The target is prefoldin subunit beta from an unclassified Methanosphaera.

Target sequence: MDMPQNVQEQLNQFQQVQQQAQSIAMQKQTVTLQINEAKKALDELSKTDDDRDVYRTSGPLLIKTTKADSESELKDNIEMLEIRQKTIEKQEKRIASRLEELQESLQSAMNQMQQ

Starting minibinder: QFRRLDSSRFLVAPAGDPDEDGRPFHIFVFNEPLEPDTAYLLPATDADGRVPRYFVLERRADGTVRIIADLRLQ

In silico complex, binder last:
């Protein structure tokens, strides 16, 4: 007997949610690296002399700016990245819960087929 | 002129998300002033100590500084 359509649909959803889990794990890795890189840069910038030339990119150009403005921009960026990291962590937990729900639904459907 | 800067002579940091034009922005800090009419090769080291990216910058005689190449090695 072929597998019921509702079980087939749940298997398809399980596979899609697994792909989402992989995607969110990659996003988490990326944002974690960005945070670490920005924090290291802020620490190094805070130790530089105030008379060093500091530039900020603007399209293909570098625009001269100050250490103080650059420190402020880096701090704002770190804060934004940490918020994004928390959002990604929430999404990761929802995806994990969804996978558990699909596994339970599949097990129930398979048990009913035994009848 | 064309010079290669050792990675210890400058700092490059991601400073924000890409703007609406899709361009990420960075902060560059140089230990010494850039010379006019000079292009610089900058190895950008990531957090793991690898060099996945190089920038080529140019300071023109009029004082403008621009990115003339952004080379990714992956």
């Amino acid at each position: 007997m072929d597998m019921p359509q509702n079980v087939q649909e749940q298997l398809n959803q399980f596979q899609q949610v697994q792909q989402q889990a992989q995607s969110i794990a990659m996003q988490k890795q990326t944002v974690t690296l960005q945070i670490n890189e920005a924090k290291k840069a802020l620490d190094e910038l805070s130790k530089t002399d105030d008379d060093r030339d500091v530039y900020r990119t603007s399209g293909p150009l570098l625009i001269k700016t100050t250490k103080a403005d650059s420190e402020s921009e880096l701090k704002d960026n770190i804060e934004m990245l940490e918020i994004r990291q928390k959002t990604i962590e929430k999404q990761e937990k929802r995806i994990a819960s969804r996978l558990e729900e699909l596994q339970e639904s599949l097990q129930s459907a398979m048990n009913q087929m035994q009848q | 002129q064309f010079r290669r800067l050792d990675s210890s002579r400058f700092l490059v940091a991601p400073a924000g998300d890409p703007d609406e034009d899709g361009r990420p922005f960075h902060i560059f800090v140089f230990n010494e002033p850039l010379e006019p009419d000079t292009a610089y090769l900058l190895p950008a080291t990531d957090a793991d100590g690898r060099v996945p990216r190089y920038f080529v910058l140019e300071r023109r005689a009029d004082g403008t500084v621009r990115i003339i190449a952004d080379l990714r090695l992956q």

Nothing here rests on measurement; every structure and every effect on binding is predicted.

## Candidate 1: F30W/L34Y

If F30W/L34Y goes ahead, the reference, meaning the best design so far, is predicted to be by far the better binder. Binder F30 and L34 both rest against target Y55, and F30 forms a backbone hydrogen bond with target D53. The larger rings may crowd this spot, but the candidate cannot be placed reliably, and neither swap can be blamed alone.

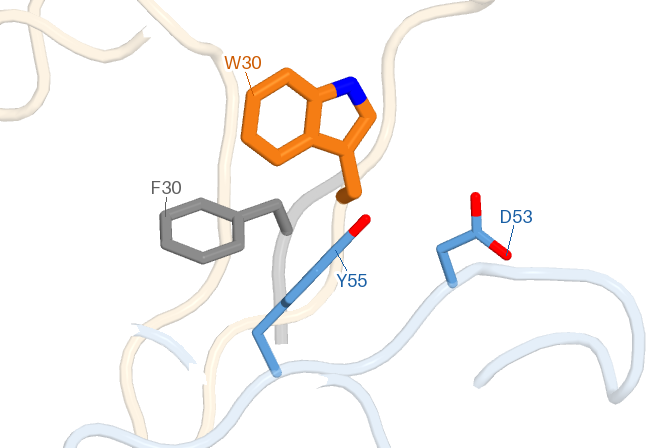
F30W beside target D53 and Y55, with the old side chain gray, the new one orange and target residues blue. The close-ups each come from a single predicted structure, whose polar contacts are dashed; the description keeps to bonds found in a majority of the models.

## Candidate 2: R23H/P24N

Bottom line on R23H/P24N: predicted binding is essentially unaffected. Binder R23 lies against target G59, whereas histidine finds no lasting partner. Position 24 only grazes target T57 as either proline or asparagine. Both positions appear peripheral.

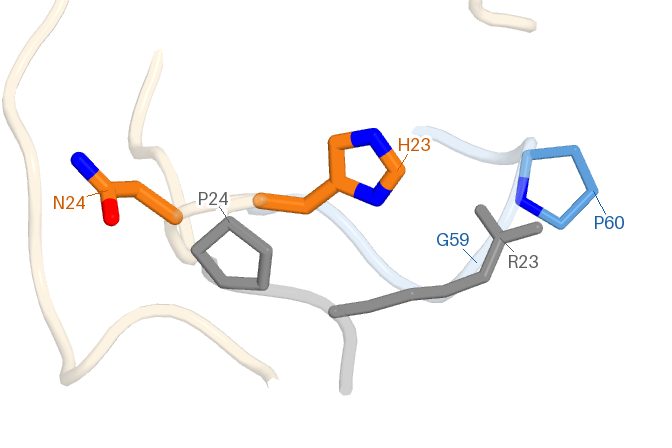
R23H/P24N with target G59 and P60.

## Candidate 3: L57I

As long as L57I is included, the binder is expected to track the reference closely. Both isomers offer a hydrophobic surface to target L62. Elsewhere, binder A15 gains contact with target L74 and a backbone hydrogen bond to N77, without evident benefit.

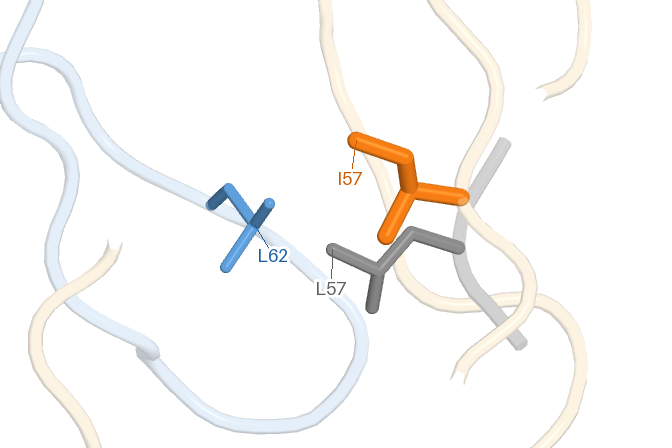
L57I with target L62.

## Candidate 4: L34F/V65A

L34F/V65A in the binder: likely a far poorer binder than the reference. Binder L34 and V65 both meet target Y55, and V65 also touches target L62 and pairs with its backbone. Enlarging one side chain while trimming the other may spoil this hydrophobic cluster, although the candidate's placement is too uncertain to tell.

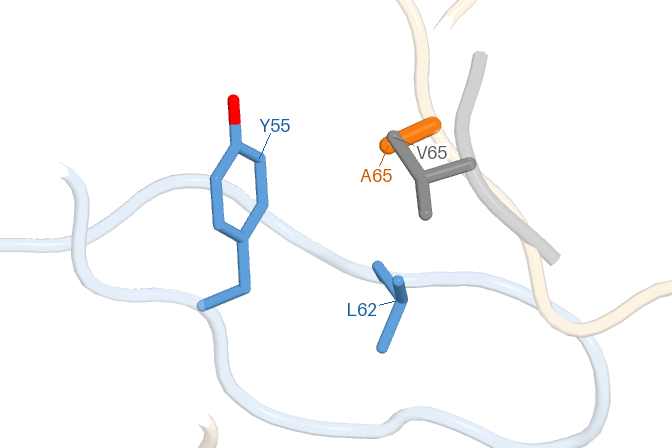
V65A with target Y55 and L62.

## Candidate 5: V29R

Against the reference, V29R likely loses on binding. Binder V29 sits on a strand against target V54, and with arginine no dependable binding arrangement emerges. A long, charged side chain plausibly fits badly where a compact, nonpolar one lay.

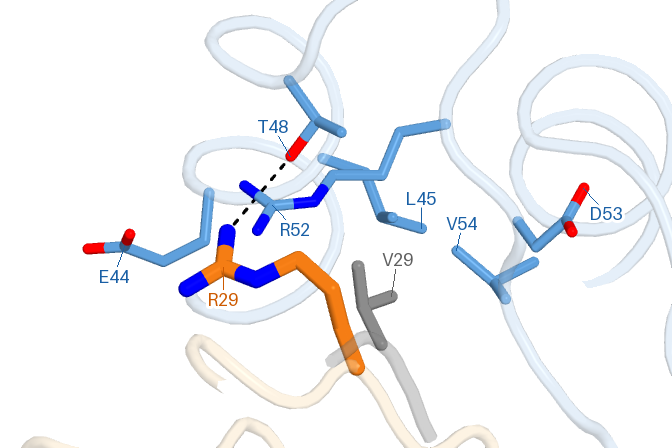
V29R with target E44, L45, T48, R52, D53 and V54.

## Candidate 6: H26L/R66F

H26L/R66F is likely, relative to the reference, beneficial for binding the target. Binder position 26 keeps its backbone hydrogen bonds with target T57, and position 66 stays against target L61. The unchanged partners do not explain the gain, though phenylalanine may suit a leucine neighbor better than charged arginine does. The swaps carry forward together, their separate shares unknown.

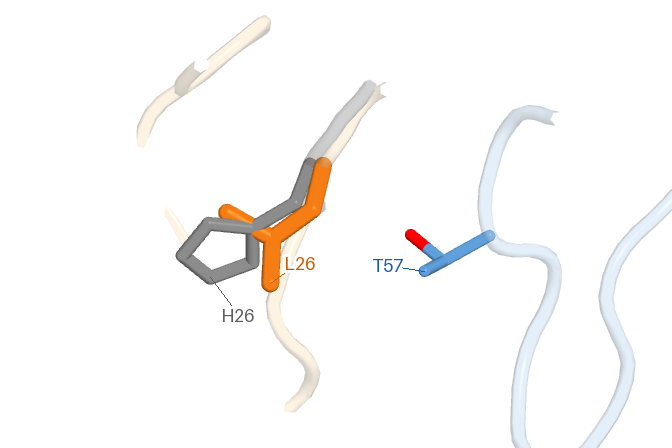
H26L with target T57.

## Candidate 7: A13I

If A13I goes ahead, the new reference is predicted to be roughly matched as a binder. Binder A13 touches target L74, while isoleucine meets the helical target residues A41, E44 and L45. Binder I27 gains target L45 and binder L34 gains target Y55, but binder L11 loses target E44 and L45, and binder P14 loses target E37. These changes may cancel, and the swap is not retained.

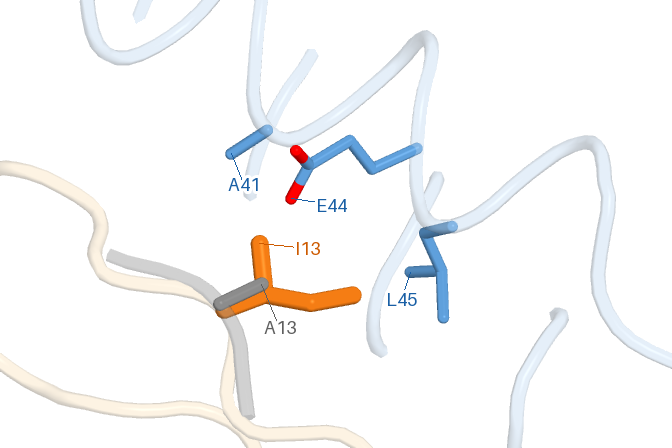
A13I with target A41, E44 and L45, the old binder overlaid on the new pose.

## Candidate 8: F28I

Bottom line on F28I: poorer predicted binding. Binder F28 spans target T57 and L62 while pairing with the backbone of target Y55. Isoleucine preserves the pairing and the L62 contact but loses T57, and binder F30 now touches L62 too. The ring's broad reach seems to matter beyond hydrophobicity alone.

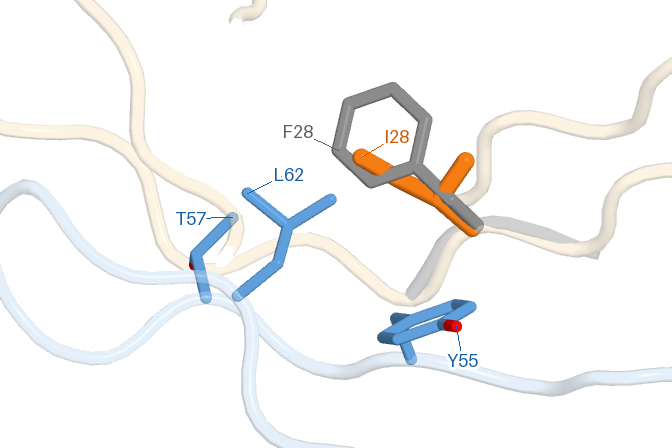
F28I with target Y55, T57 and L62.

## Candidate 9: G16L/F28Q

As long as G16L/F28Q is included, the binder is expected to fall far short of the reference. Binder G16 only brushes target N77, whereas F28 covers target T57 and L62. The candidate has no trustworthy placement. Losing the ring is a reasonable suspect, given F28I, but leucine at 16 may contribute.

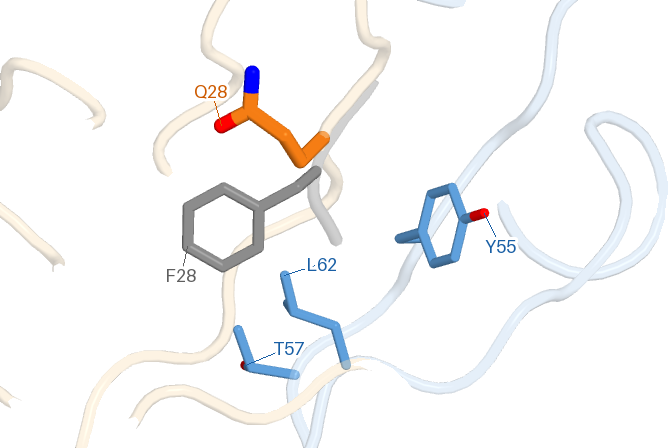
F28Q with target Y55, T57 and L62.

## Candidate 10: G16P

G16P in the binder: likely a better binder than the reference. Where glycine skims target N77, proline nestles against target Q34, E37 and A38, and its backbone forms a hydrogen bond with N77. Binder P18 gains target N77 and M80, and binder D17 switches its salt bridge from target R84 to R56. Binder L11 and P14 give up target L45 and E37, respectively.

Proline adds nonpolar surface and restricts the backbone, which may settle this segment against the target's helices. This candidate becomes the reference.

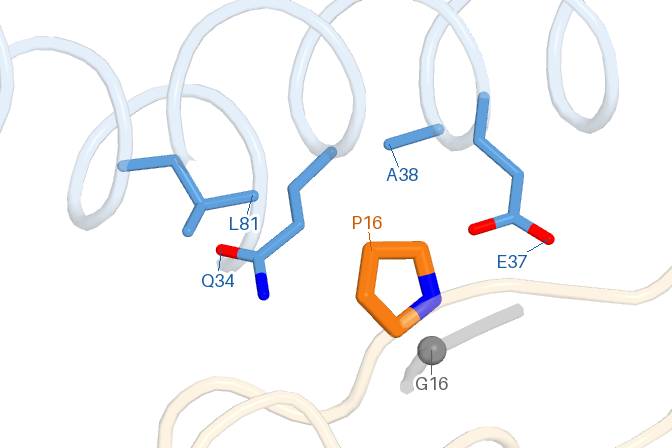
G16P with target Q34, E37, A38 and L81, the old binder overlaid on the new pose.

## Candidate 11: A13I/I67L

Against the reference, A13I/I67L likely wins on binding. Binder position 13, now touching target A41, extends to E44 and L45 as isoleucine. Leucine at 67 keeps the backbone bond to target P60 and the contact with L62, but no longer leans on P60. Binder L11 loses target E44, and binder L57 loses target L62.

Since A13I alone tied earlier, the gain could come from I67L, from the pair, or from isoleucine fitting better alongside P16. Both swaps carry forward.

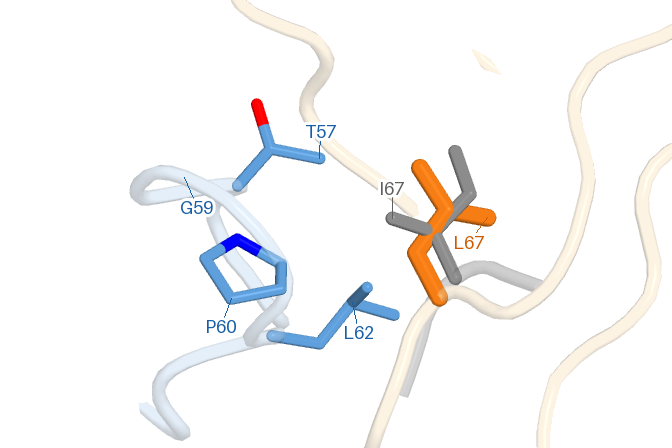
I67L with target T57, G59, P60 and L62.

## Candidate 12: F25D/F66L

F25D/F66L is likely, relative to the reference, strongly detrimental to binding. Binder F25 lies against target R56 and E73. Aspartate loses E73 and forms a salt bridge with R56, while binder D17 loses its own bridge to that arginine. Binder I27 also leaves target L45 and L74, although leucine at 66 still meets target L61. The new charge pair may merely displace the old one at the cost of an aromatic surface, but F66L could share the blame.

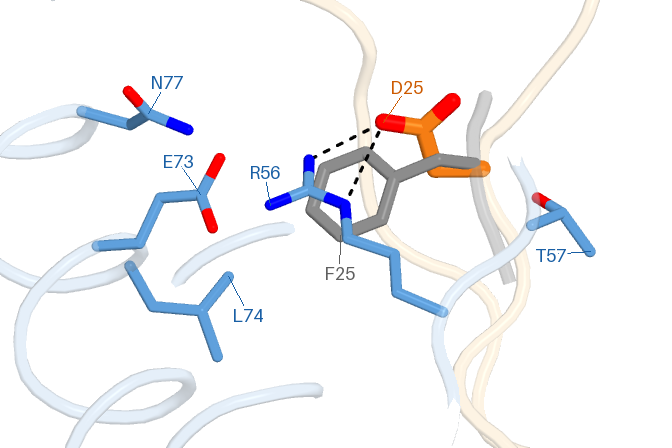
F25D with target R56, T57, E73, L74 and N77.

## Candidate 13: L34Y/V65I

If L34Y/V65I goes ahead, the reference is predicted to remain much the better binder. In the binder's loop, tyrosine at 34 fails to hold leucine's contact with target Y55. Isoleucine at 65 retains valine's contacts with target Y55 and L62. Nearby, binder L57 replaces L67 against target L62, and binder F66 gains target P60. Every candidate with an aromatic residue at 34 has fared badly, suggesting limited room, though each carries another swap.

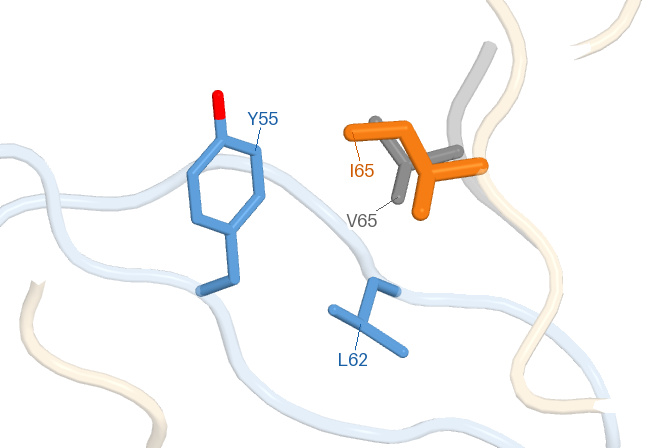
V65I with target Y55 and L62.

## Candidate 14: P18N/V65E

Bottom line on P18N/V65E: weaker predicted binding. Asparagine at binder position 18 keeps target N77 and a backbone hydrogen bond to R84, but loses proline's hydrophobic partners, M80 and L81. Glutamate at 65 abandons target Y55 and L62, backbone pairing included, for I63.

Binder P16 picks up a backbone bond to target N77, but the binder's D17 salt bridge disappears, as do its F28 and F66 contacts with target T57 and L61, respectively. Both swaps put polar groups at largely nonpolar sites, so either could be responsible.

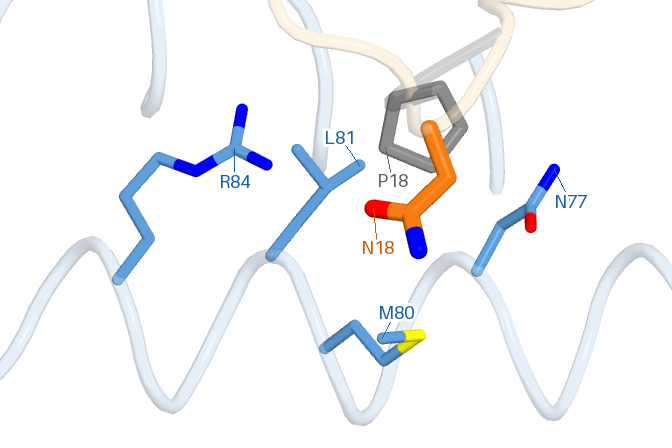
P18N with target N77, M80, L81 and R84.

## Candidate 15: F30T/F66I

As long as F30T/F66I is included, the binder is expected to underperform the reference. Threonine at 30 keeps the backbone bond to target D53 but loses Y55, and isoleucine at 66 only skims target P60, L61 and L62. Binder I27, F28 and V29 lose target L45, T57 and V54, respectively, while binder N31 and L57 gain target R52 and L62. The smaller side chains probably cover the target's strands less well, though their effects cannot be separated.

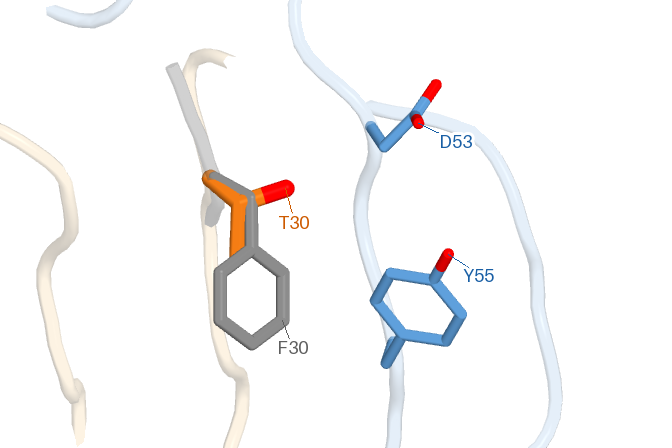
F30T with target D53 and Y55.

## Candidate 16: L26M

L26M in the binder: likely on par with the reference. Methionine, like leucine, rests on target T57 and keeps the backbone hydrogen bonds to it. Either flexible nonpolar side chain seems adequate, and leucine stays.

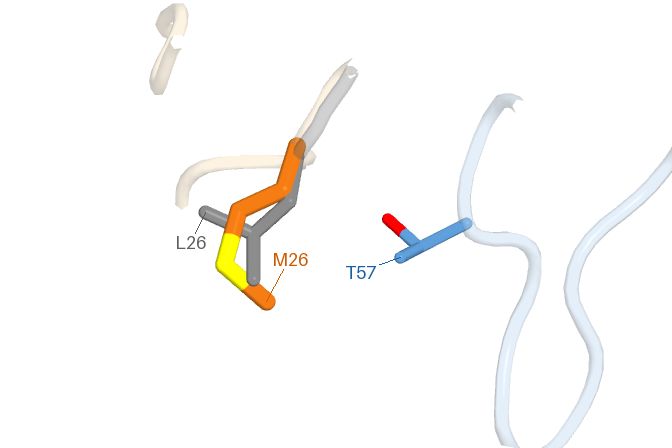
L26M with target T57.

## What the target wants

The best design is candidate 11, which carries A13I/G16P/H26L/R66F/I67L and is predicted to bind far better than the starting minibinder.

Final sequence: QFRRLDSSRFLVIPAPDPDEDGRPFLIFVFNEPLEPDTAYLLPATDADGRVPRYFVLERRADGTVFLIADLRLQ

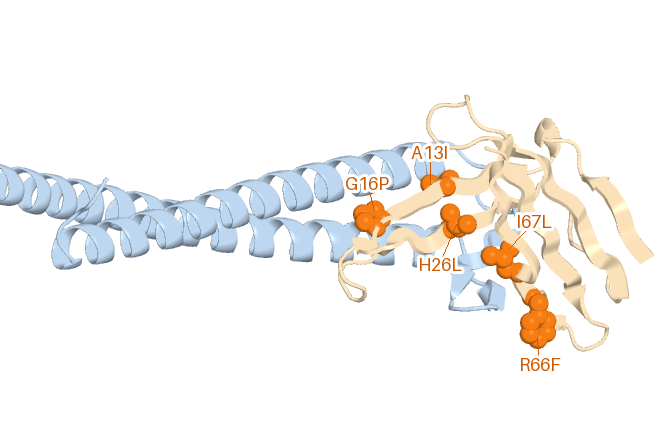
The final complex, with the target pale blue, the binder pale orange and side chains that differ from the start as orange spheres.

The predictions favor backbone pairing with the target's strands, supported by nonpolar side chains. Binder L26, F28 and F30 pair with target T57, Y55 and D53, while binder V65 and L67 pair with target L62 and P60. The clearest side-chain preferences are phenylalanine over isoleucine at 28 and valine over arginine at 29. Position 26 accepts leucine or methionine. Evidence from paired swaps also favors phenylalanine at 25, 30 and 66, leucine at 34 and 67, and valine at 65.

Against the target's helices, the predictions favor proline at binder position 16 and, less certainly, isoleucine at 13 and proline at 18. Binder I27 adds hydrophobic contact with target L45 and L74, and binder D17 supplies a salt bridge to target R56.

The predictions argue against shrinking the interface phenylalanines, placing an aromatic ring at 34, or introducing charge at 25, 29 or 65, although only the swaps at 28 and 29 were tested alone.